Scientist: The target is a LytTR family transcriptional regulator from Eubacteriales: MKVDIRIDPACGEPAVTITAPALTDEIKALAARLEGGAALVGWDGARAVPLEEADILRCYGEEKGVRVQTPGGVYDLKERLYELEARLDRHAFARISHSEIVNLRKITALDLSLTGTIRITLAGGTVCYASRRYVKKIKEALGL

The starting nanobody, numbered sequentially along its chain, is: EVQLVESGGGLVQAGGSLRLSCVASGISISKAFMAWYRQPPGNERDWVATINIAGTDYADSVKGRFTVSRDNAKNTLYLQMNSLEPEDTATYYCWDAKHNIWGQGTLVTVSS

Modelled complex:
Amino acid sequence: MKVDIRIDPACGEPAVTITAPALTDEIKALAARLEGGAALVGWDGARAVPLEEADILRCYGEEKGVRVQTPGGVYDLKERLYELEARLDRHAFARISHSEIVNLRKITALDLSLTGTIRITLAGGTVCYASRRYVKKIKEALGL
Amino acid sequence: EVQLVESGGGLVQAGGSLRLSCVASGISISKAFMAWYRQPPGNERDWVATINIAGTDYADSVKGRFTVSRDNAKNTLYLQMNSLEPEDTATYYCWDAKHNIWGQGTLVTVSS
């Protein structure tokens, strides 16, 4: 891939033009990175709702797909949990089970006395449980 | 032995400020998951604020007025309470999640 950089003092804002013989997946990925990454979008039926990561309480899987819980409501996501785990800030979000990711900043209480699980309470009162496989990981993520 | 001791409560007029302290012994608070709770007279214990390595969060009723912080050198957790209201009257407790240990509490009374 060839890169030419032109500096024009009269230019108001920087711009990028991608010239290619075909629209490949590599070109699509490059364009997405240049746009600063698409915001996470929640779906209320056909209605699209832009989501702020800081407002997310949790993401969880059900048989019919992935949902996100926020103070404003519960929305459907197009992404799968493993995609969300890779995309969300790993210092703020942690996988707690095969089917659930939580926002660590939104945890209000923990019960560590239970065998094989951790009971997690989120802001607003939602209760989640870390599965046995993830107990060590969530403890490490919280510095416990 | 893990121990938490709260202090700094007292009587204050509405609009005033107080800083509560929670001195820890037997644990380091530098990266601990800790929280402030309060129990109004005749009511259940309510969550106020949390601090952990991921950040801080606050109950809606205290956002913008209360700030949780740590002083690692003194092994002390603080709750700075500003713009106090009579509804903030409660016994305030600090809590350590890892050991499930509570302090004995410090009473805050906000008069109108």

Colleague: All structures and binding outcomes here are computed predictions, not measurements.

Scientist: The first round makes F33S in the binder's CDR1. What happens?

Colleague: Predicted binding is much weaker. The F33 ring rests against the target's I107, L110 and L142, a hydrophobic patch, and with serine the binder cannot be placed reliably. Removing the ring probably leaves that patch poorly covered in this design.

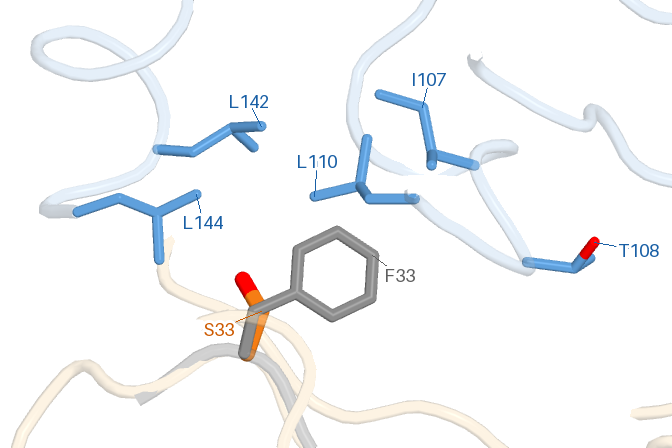
F33S is overlaid on the earlier pose near target I107, L110 and L142, with the old side chain gray, the new one orange and target residues blue. These views use one predicted model apiece and draw its polar contacts as dashes; the text goes by what most predictions agree on, which may be fewer bonds.

Scientist: What about F33Y, together with T56K in CDR2 and K98S in CDR3?

Colleague: That ranks far worse than the start. Originally F33 covers the hydrophobic patch, T56 grazes target R105, and K98 lies against target L144. The variant has no dependable pose. A buried hydroxyl, a positive charge near R105 or lost packing on L144 could each contribute.

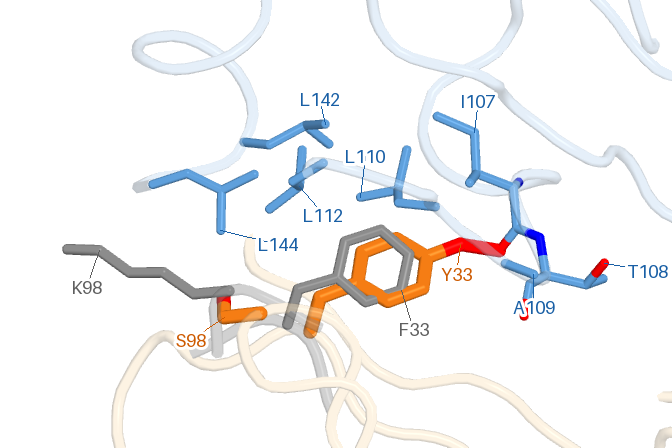
F33Y and K98S are shown with target I107, L110, L142 and L144.

Scientist: How does T50L, in CDR2, fare alone?

Colleague: It is far inferior by the score. T50 only brushes target I107 and T108, and no convincing complex emerges with leucine. The site may lack room for a larger side chain, or it may favor threonine's hydroxyl.

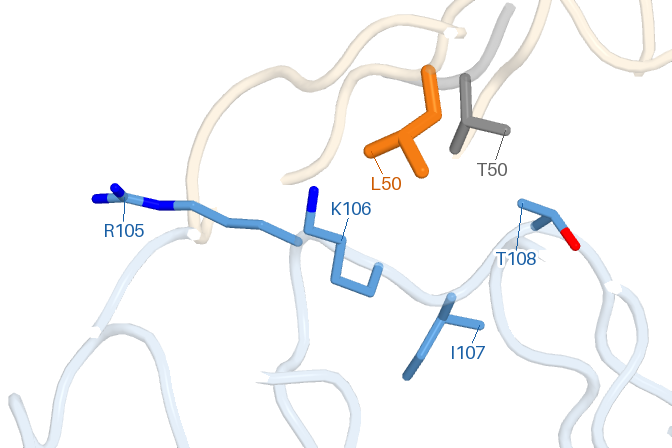
T50L is shown beside target I107 and T108.

Scientist: And A54I, in the same loop?

Colleague: Predicted affinity decreases. Alanine sits against target L104, while isoleucine reaches both L104 and R105. However, the binder's N52 loses its hydrogen bond to the L104 backbone. The extra bulk may shift the loop, gaining contact at the expense of a well-placed polar interaction.

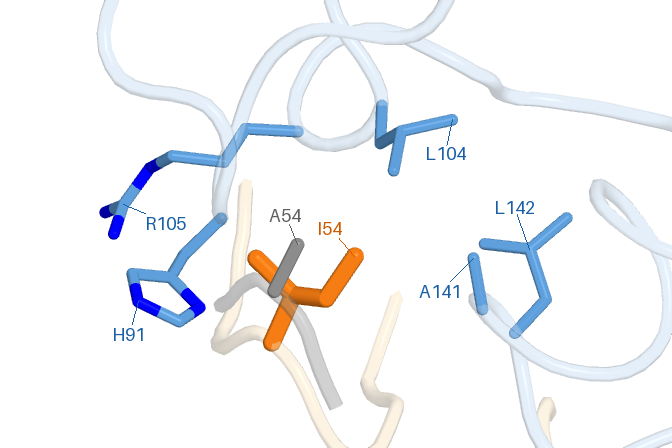
A54I is shown with target L104, R105 and L142.

Scientist: Next come F33W, I53V and G55A, spanning CDR1 and CDR2.

Colleague: The modelled interface deteriorates sharply. In the starting design, F33 and I53 both touch target L142, and G55 lies at the edge of target R105. The mutations enlarge the ring, shorten its neighbor and restrict a flexible glycine. With the new pose uncertain, none can be singled out.

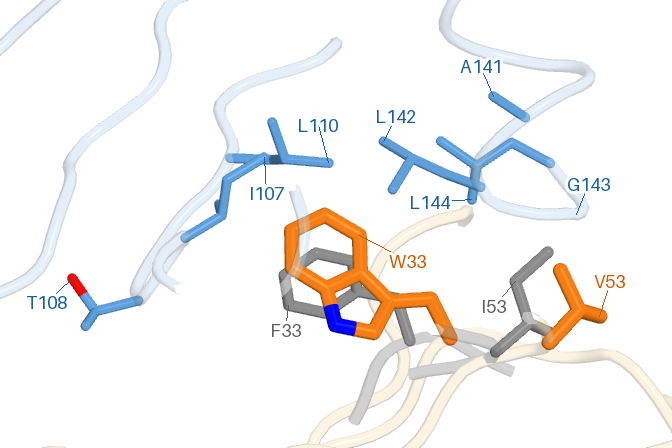
F33W and I53V are shown with target I107, L110 and L142.

Scientist: What do I53Q, D57E and K98F do together?

Colleague: They make predicted binding much weaker. Beforehand, I53 meets target L142, K98 meets target L144, and D57 in CDR2 forms a salt bridge with target K106. Glutamine brings a polar group to a nonpolar contact, and glutamate moves the charge outward, but there is no trustworthy pose to show whether these or the new ring matter most.

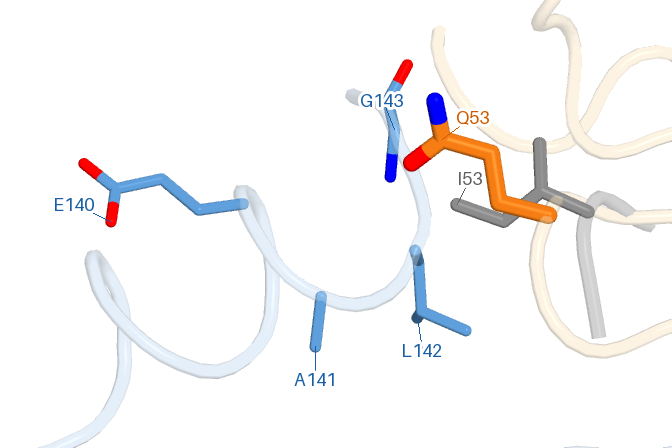
I53Q is shown near target A141, L142 and G143.

Scientist: Back at binder position 54, what does A54P give?

Colleague: It ranks worse than the start. Proline keeps alanine's contact with target L104, adds one with L142, and has a backbone hydrogen bond to R105. These gains don't explain the result, though proline's rigid backbone might strain the loop.

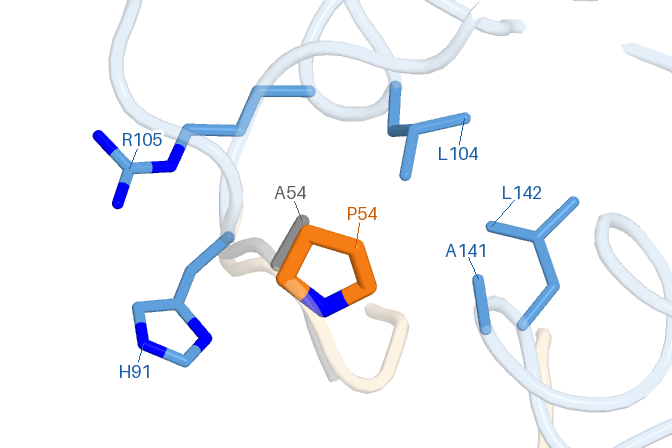
A54P is shown among target L104, R105 and L142.

Scientist: Suppose I53L and A54D are combined with A97T in CDR3.

Colleague: Predicted affinity decreases steeply. The original I53 and A54 rest on target L142 and L104 respectively, while A97 skims target L110 and L112. The variant finds no clear binding position. Putting aspartate's charge against a leucine is a plausible cost, although this round doesn't isolate it.

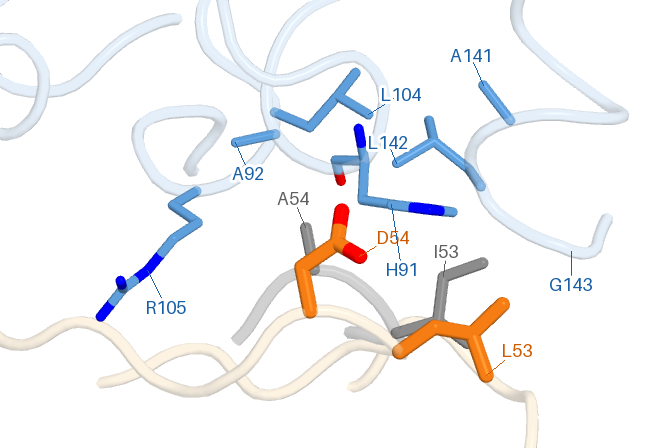
A54D and I53L are overlaid on the earlier pose near target L104, R105 and L142.

Scientist: What is the effect of G55K by itself?

Colleague: The design is far inferior by the score. G55 makes only glancing contact with target R105, and the lysine variant cannot be positioned with confidence. Repulsion from R105 is possible, but the loop may simply need glycine's small size or backbone freedom.

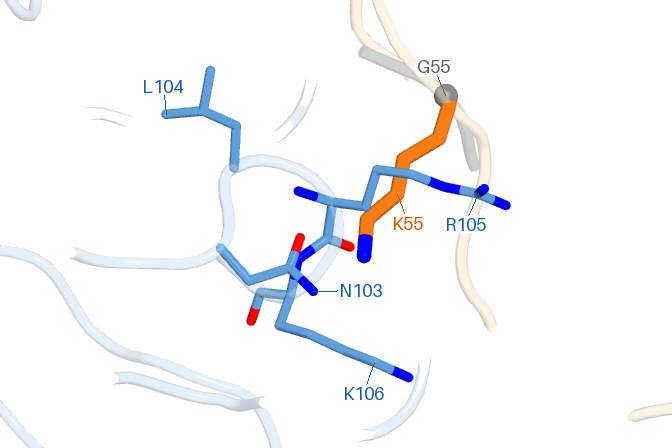
G55K is overlaid on the earlier pose beside target R105 and K106.

Scientist: How about F33W, D57E and A97I?

Colleague: This combination ranks far worse, so the start remains the best design so far. It alters the ring on the hydrophobic patch, the salt bridge to target K106 and the light contact with target L110. All three side chains grow, so crowding is conceivable, but the new contacts are unresolved.

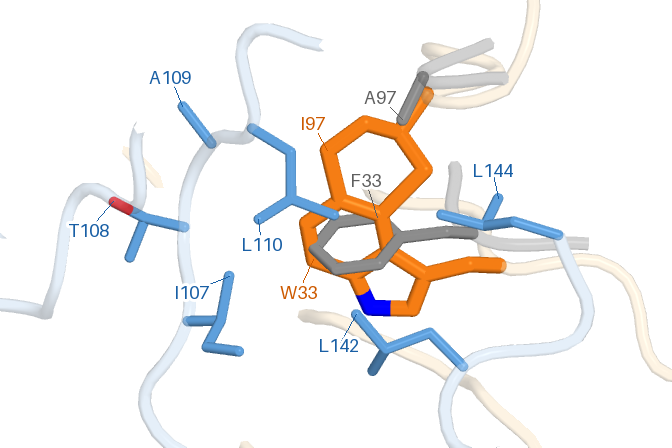
F33W and A97I are shown with target I107, L110, L142 and L144.

Scientist: And A97V on its own?

Colleague: Predicted binding is stronger, and the mutation is carried forward. Where alanine hardly reaches target L110 and L112, valine settles against L110. Its extra methyl groups probably fill a small hydrophobic gap beside that leucine.

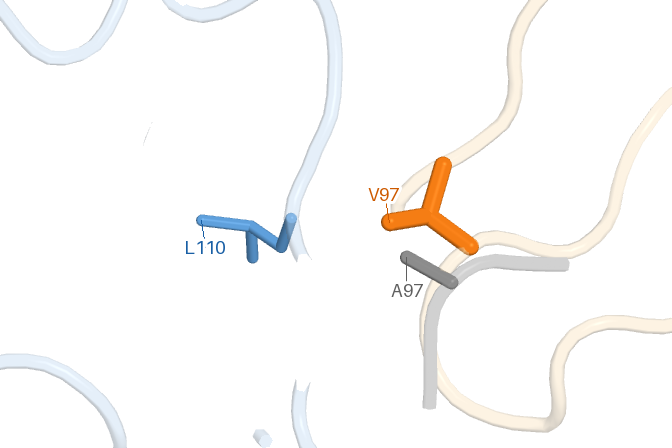
A97V is shown next to target L110.

Scientist: With V97 in place, the next round makes F33S, I53P and D57I. How does it compare?

Colleague: The modelled interface improves, making this the best design so far. S33 trades the ring's hydrophobic contacts for a hydrogen bond to the backbone of target L142, and P53 keeps isoleucine's contact with that residue. I57 gives up the salt bridge but lies against target K106 and T108.

Elsewhere, the binder's T50 now nestles against target T108 and hydrogen bonds to its backbone, and N52 gains contact with target L142. Framework K63 no longer sits close to the like charge of target K106, while the binder's W95 loses contact with target A109.

F33S alone ranks far worse in the starting design, so serine seems to depend on its surroundings, perhaps on a reseated CDR2. All three mutations are kept, and none can take the credit individually.

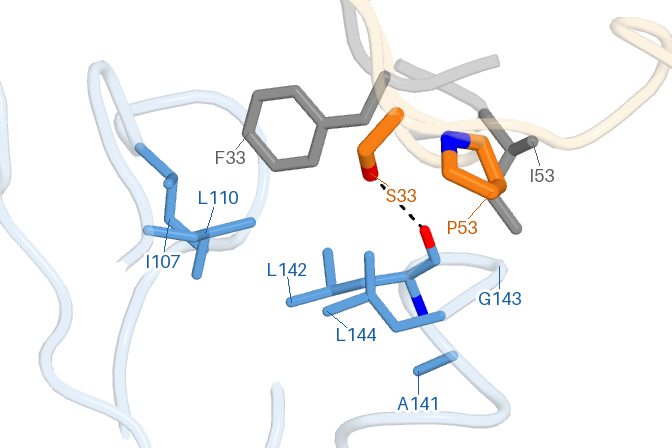
F33S and I53P are shown with target I107, L110 and L142.

Scientist: What does G55L do to this new design?

Colleague: Predicted affinity decreases greatly. Glycine just grazes target R105, and leucine leaves the binder without a credible placement. Since both a charged and a neutral replacement fare badly, size or backbone shape is a likelier explanation than charge alone.

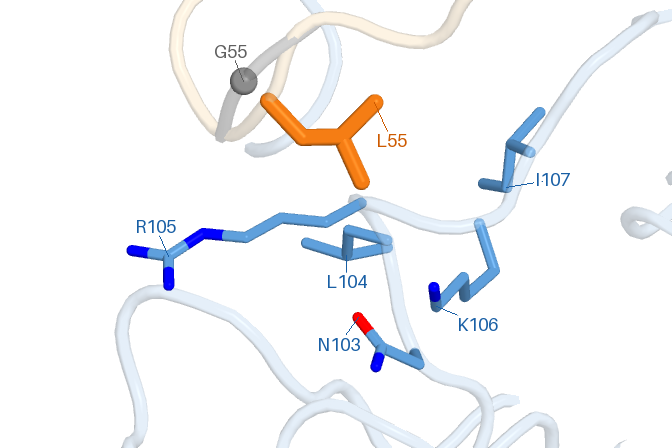
G55L is overlaid on the earlier pose near target L104, R105 and K106.

Scientist: Then V97A restores the original residue in CDR3. What follows?

Colleague: It is superior by the score and becomes the best design so far. Valine by now touches target L110 and L144, whereas alanine touches only L110. The binder's W95 gains contact with L110, and I57 loses its contact with target T108. Perhaps the changes in the other loops have narrowed the gap, so that alanine suffices and leaves room for W95.

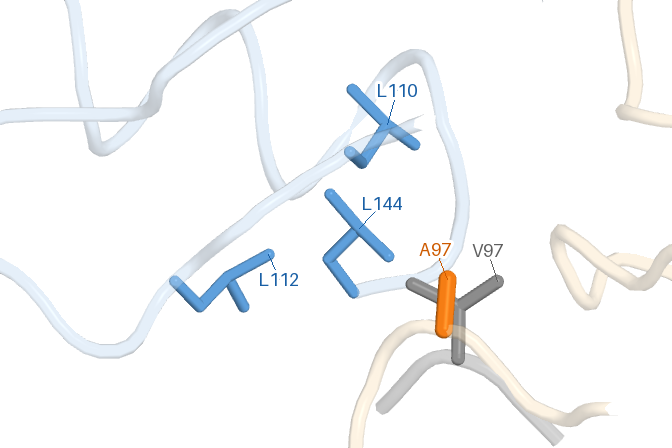
V97A is shown with target L110, L112 and L144.

Scientist: From there, what about K31S in CDR1, with P53S and A54Y?

Colleague: The modelled interface deteriorates severely. K31 only skirts target L142 and G143, but P53 leans on L142, and A54 both touches target L104 and forms a backbone hydrogen bond to R105. No reliable arrangement is found for the variant. Tyrosine may be too large, and serine at 53 may loosen the loop, but the effects can't be separated.

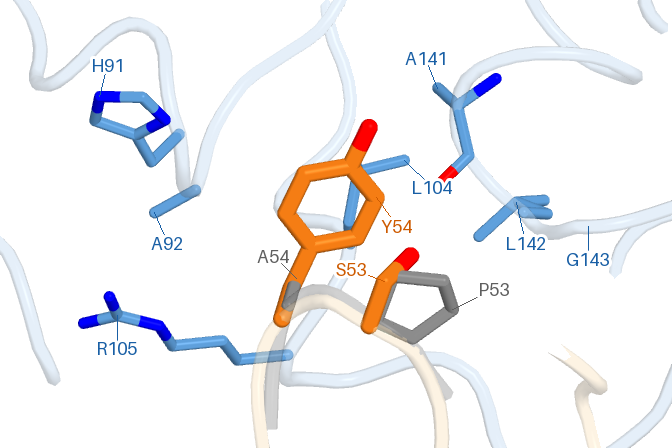
A54Y and P53S are overlaid on the earlier pose by target L104, R105 and L142.

Scientist: How do A32T, T50P and A97R fare, one in each CDR?

Colleague: They rank far worse. A32 lies at the fringe of target L142 and G143, T50 hydrogen bonds to target T108, and A97 meets target L110. The new geometry is uncertain, but proline removes the hydroxyl at 50 and arginine brings a long, charged side chain to a hydrophobic contact. Either could be costly.

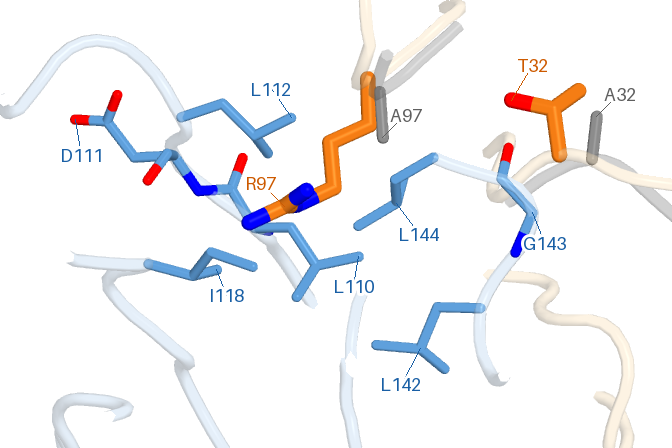
A97R and A32T are overlaid on the earlier pose near target L110, L142 and G143.

Scientist: What happens with S33W alone?

Colleague: Predicted binding is much weaker. Serine hydrogen bonds to the backbone of target L142, and tryptophan yields no well-defined complex. It removes that hydroxyl and probably overfills the space, even though the nearby surface is hydrophobic.

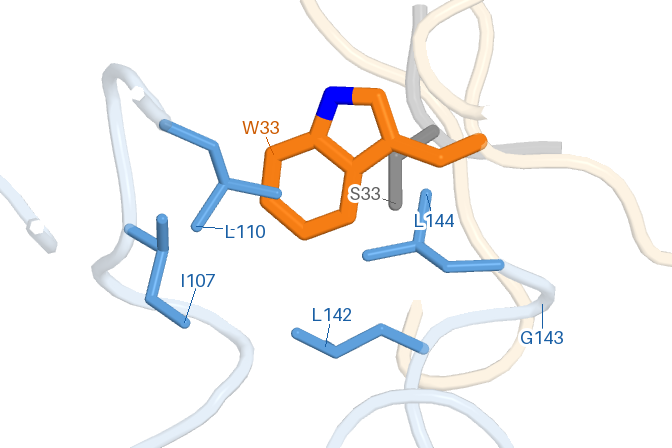
S33W is shown with target I107, L110 and L142.

Scientist: And A54T in CDR2?

Colleague: It is far inferior by the score. Alanine fits against target L104 with its backbone bonded to R105, while the threonine variant has no dependable pose. Together with the isoleucine and proline results, this suggests that the site tolerates little beyond a methyl group.

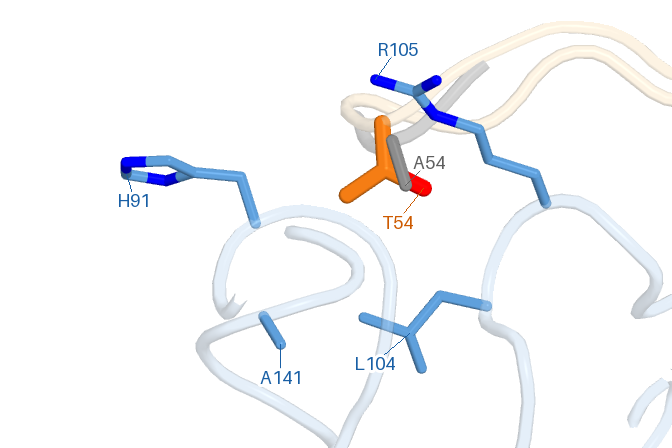
A54T is shown beside target H91, L104 and R105.

Scientist: Which design is best overall?

Colleague: The one carrying F33S, I53P and D57I, with position 97 back at alanine. It ranks far better than the start, and its interface is predicted with confidence. Its sequence is: EVQLVESGGGLVQAGGSLRLSCVASGISISKASMAWYRQPPGNERDWVATINPAGTIYADSVKGRFTVSRDNAKNTLYLQMNSLEPEDTATYYCWDAKHNIWGQGTLVTVSS

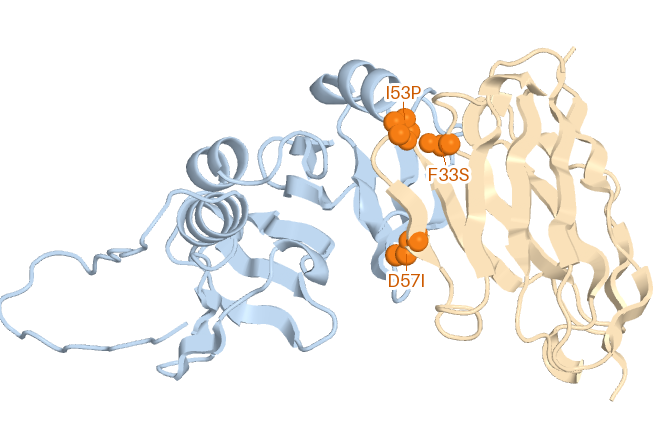
The whole final complex is shown with the target pale blue, the binder pale orange and the side chains that differ from the start as orange spheres.

Scientist: So what does this target want from a binder?

Colleague: The predictions favor compact side chains that reach the target's backbone, surrounded by nonpolar contacts with its leucines. The binder's small polar S33, T50 and N52 hydrogen bond to the backbone of target L142, T108 and L104, respectively. In CDR2, P53 covers target L142, A54 fits against L104 and bonds to R105, and I57 lies along K106 without needing a salt bridge. Framework W47 rests on target T108, while in CDR3, W95 and A97 meet target L110 and K98 meets L144.

S33, P53 and I57 are supported as a set, and the choice between alanine and valine at 97 depends on whether that set is present. The predictions favor keeping alanine at 54 and glycine at 55, and avoiding leucine at 50, tryptophan at 33, or serine at 33 as a lone change to the starting design.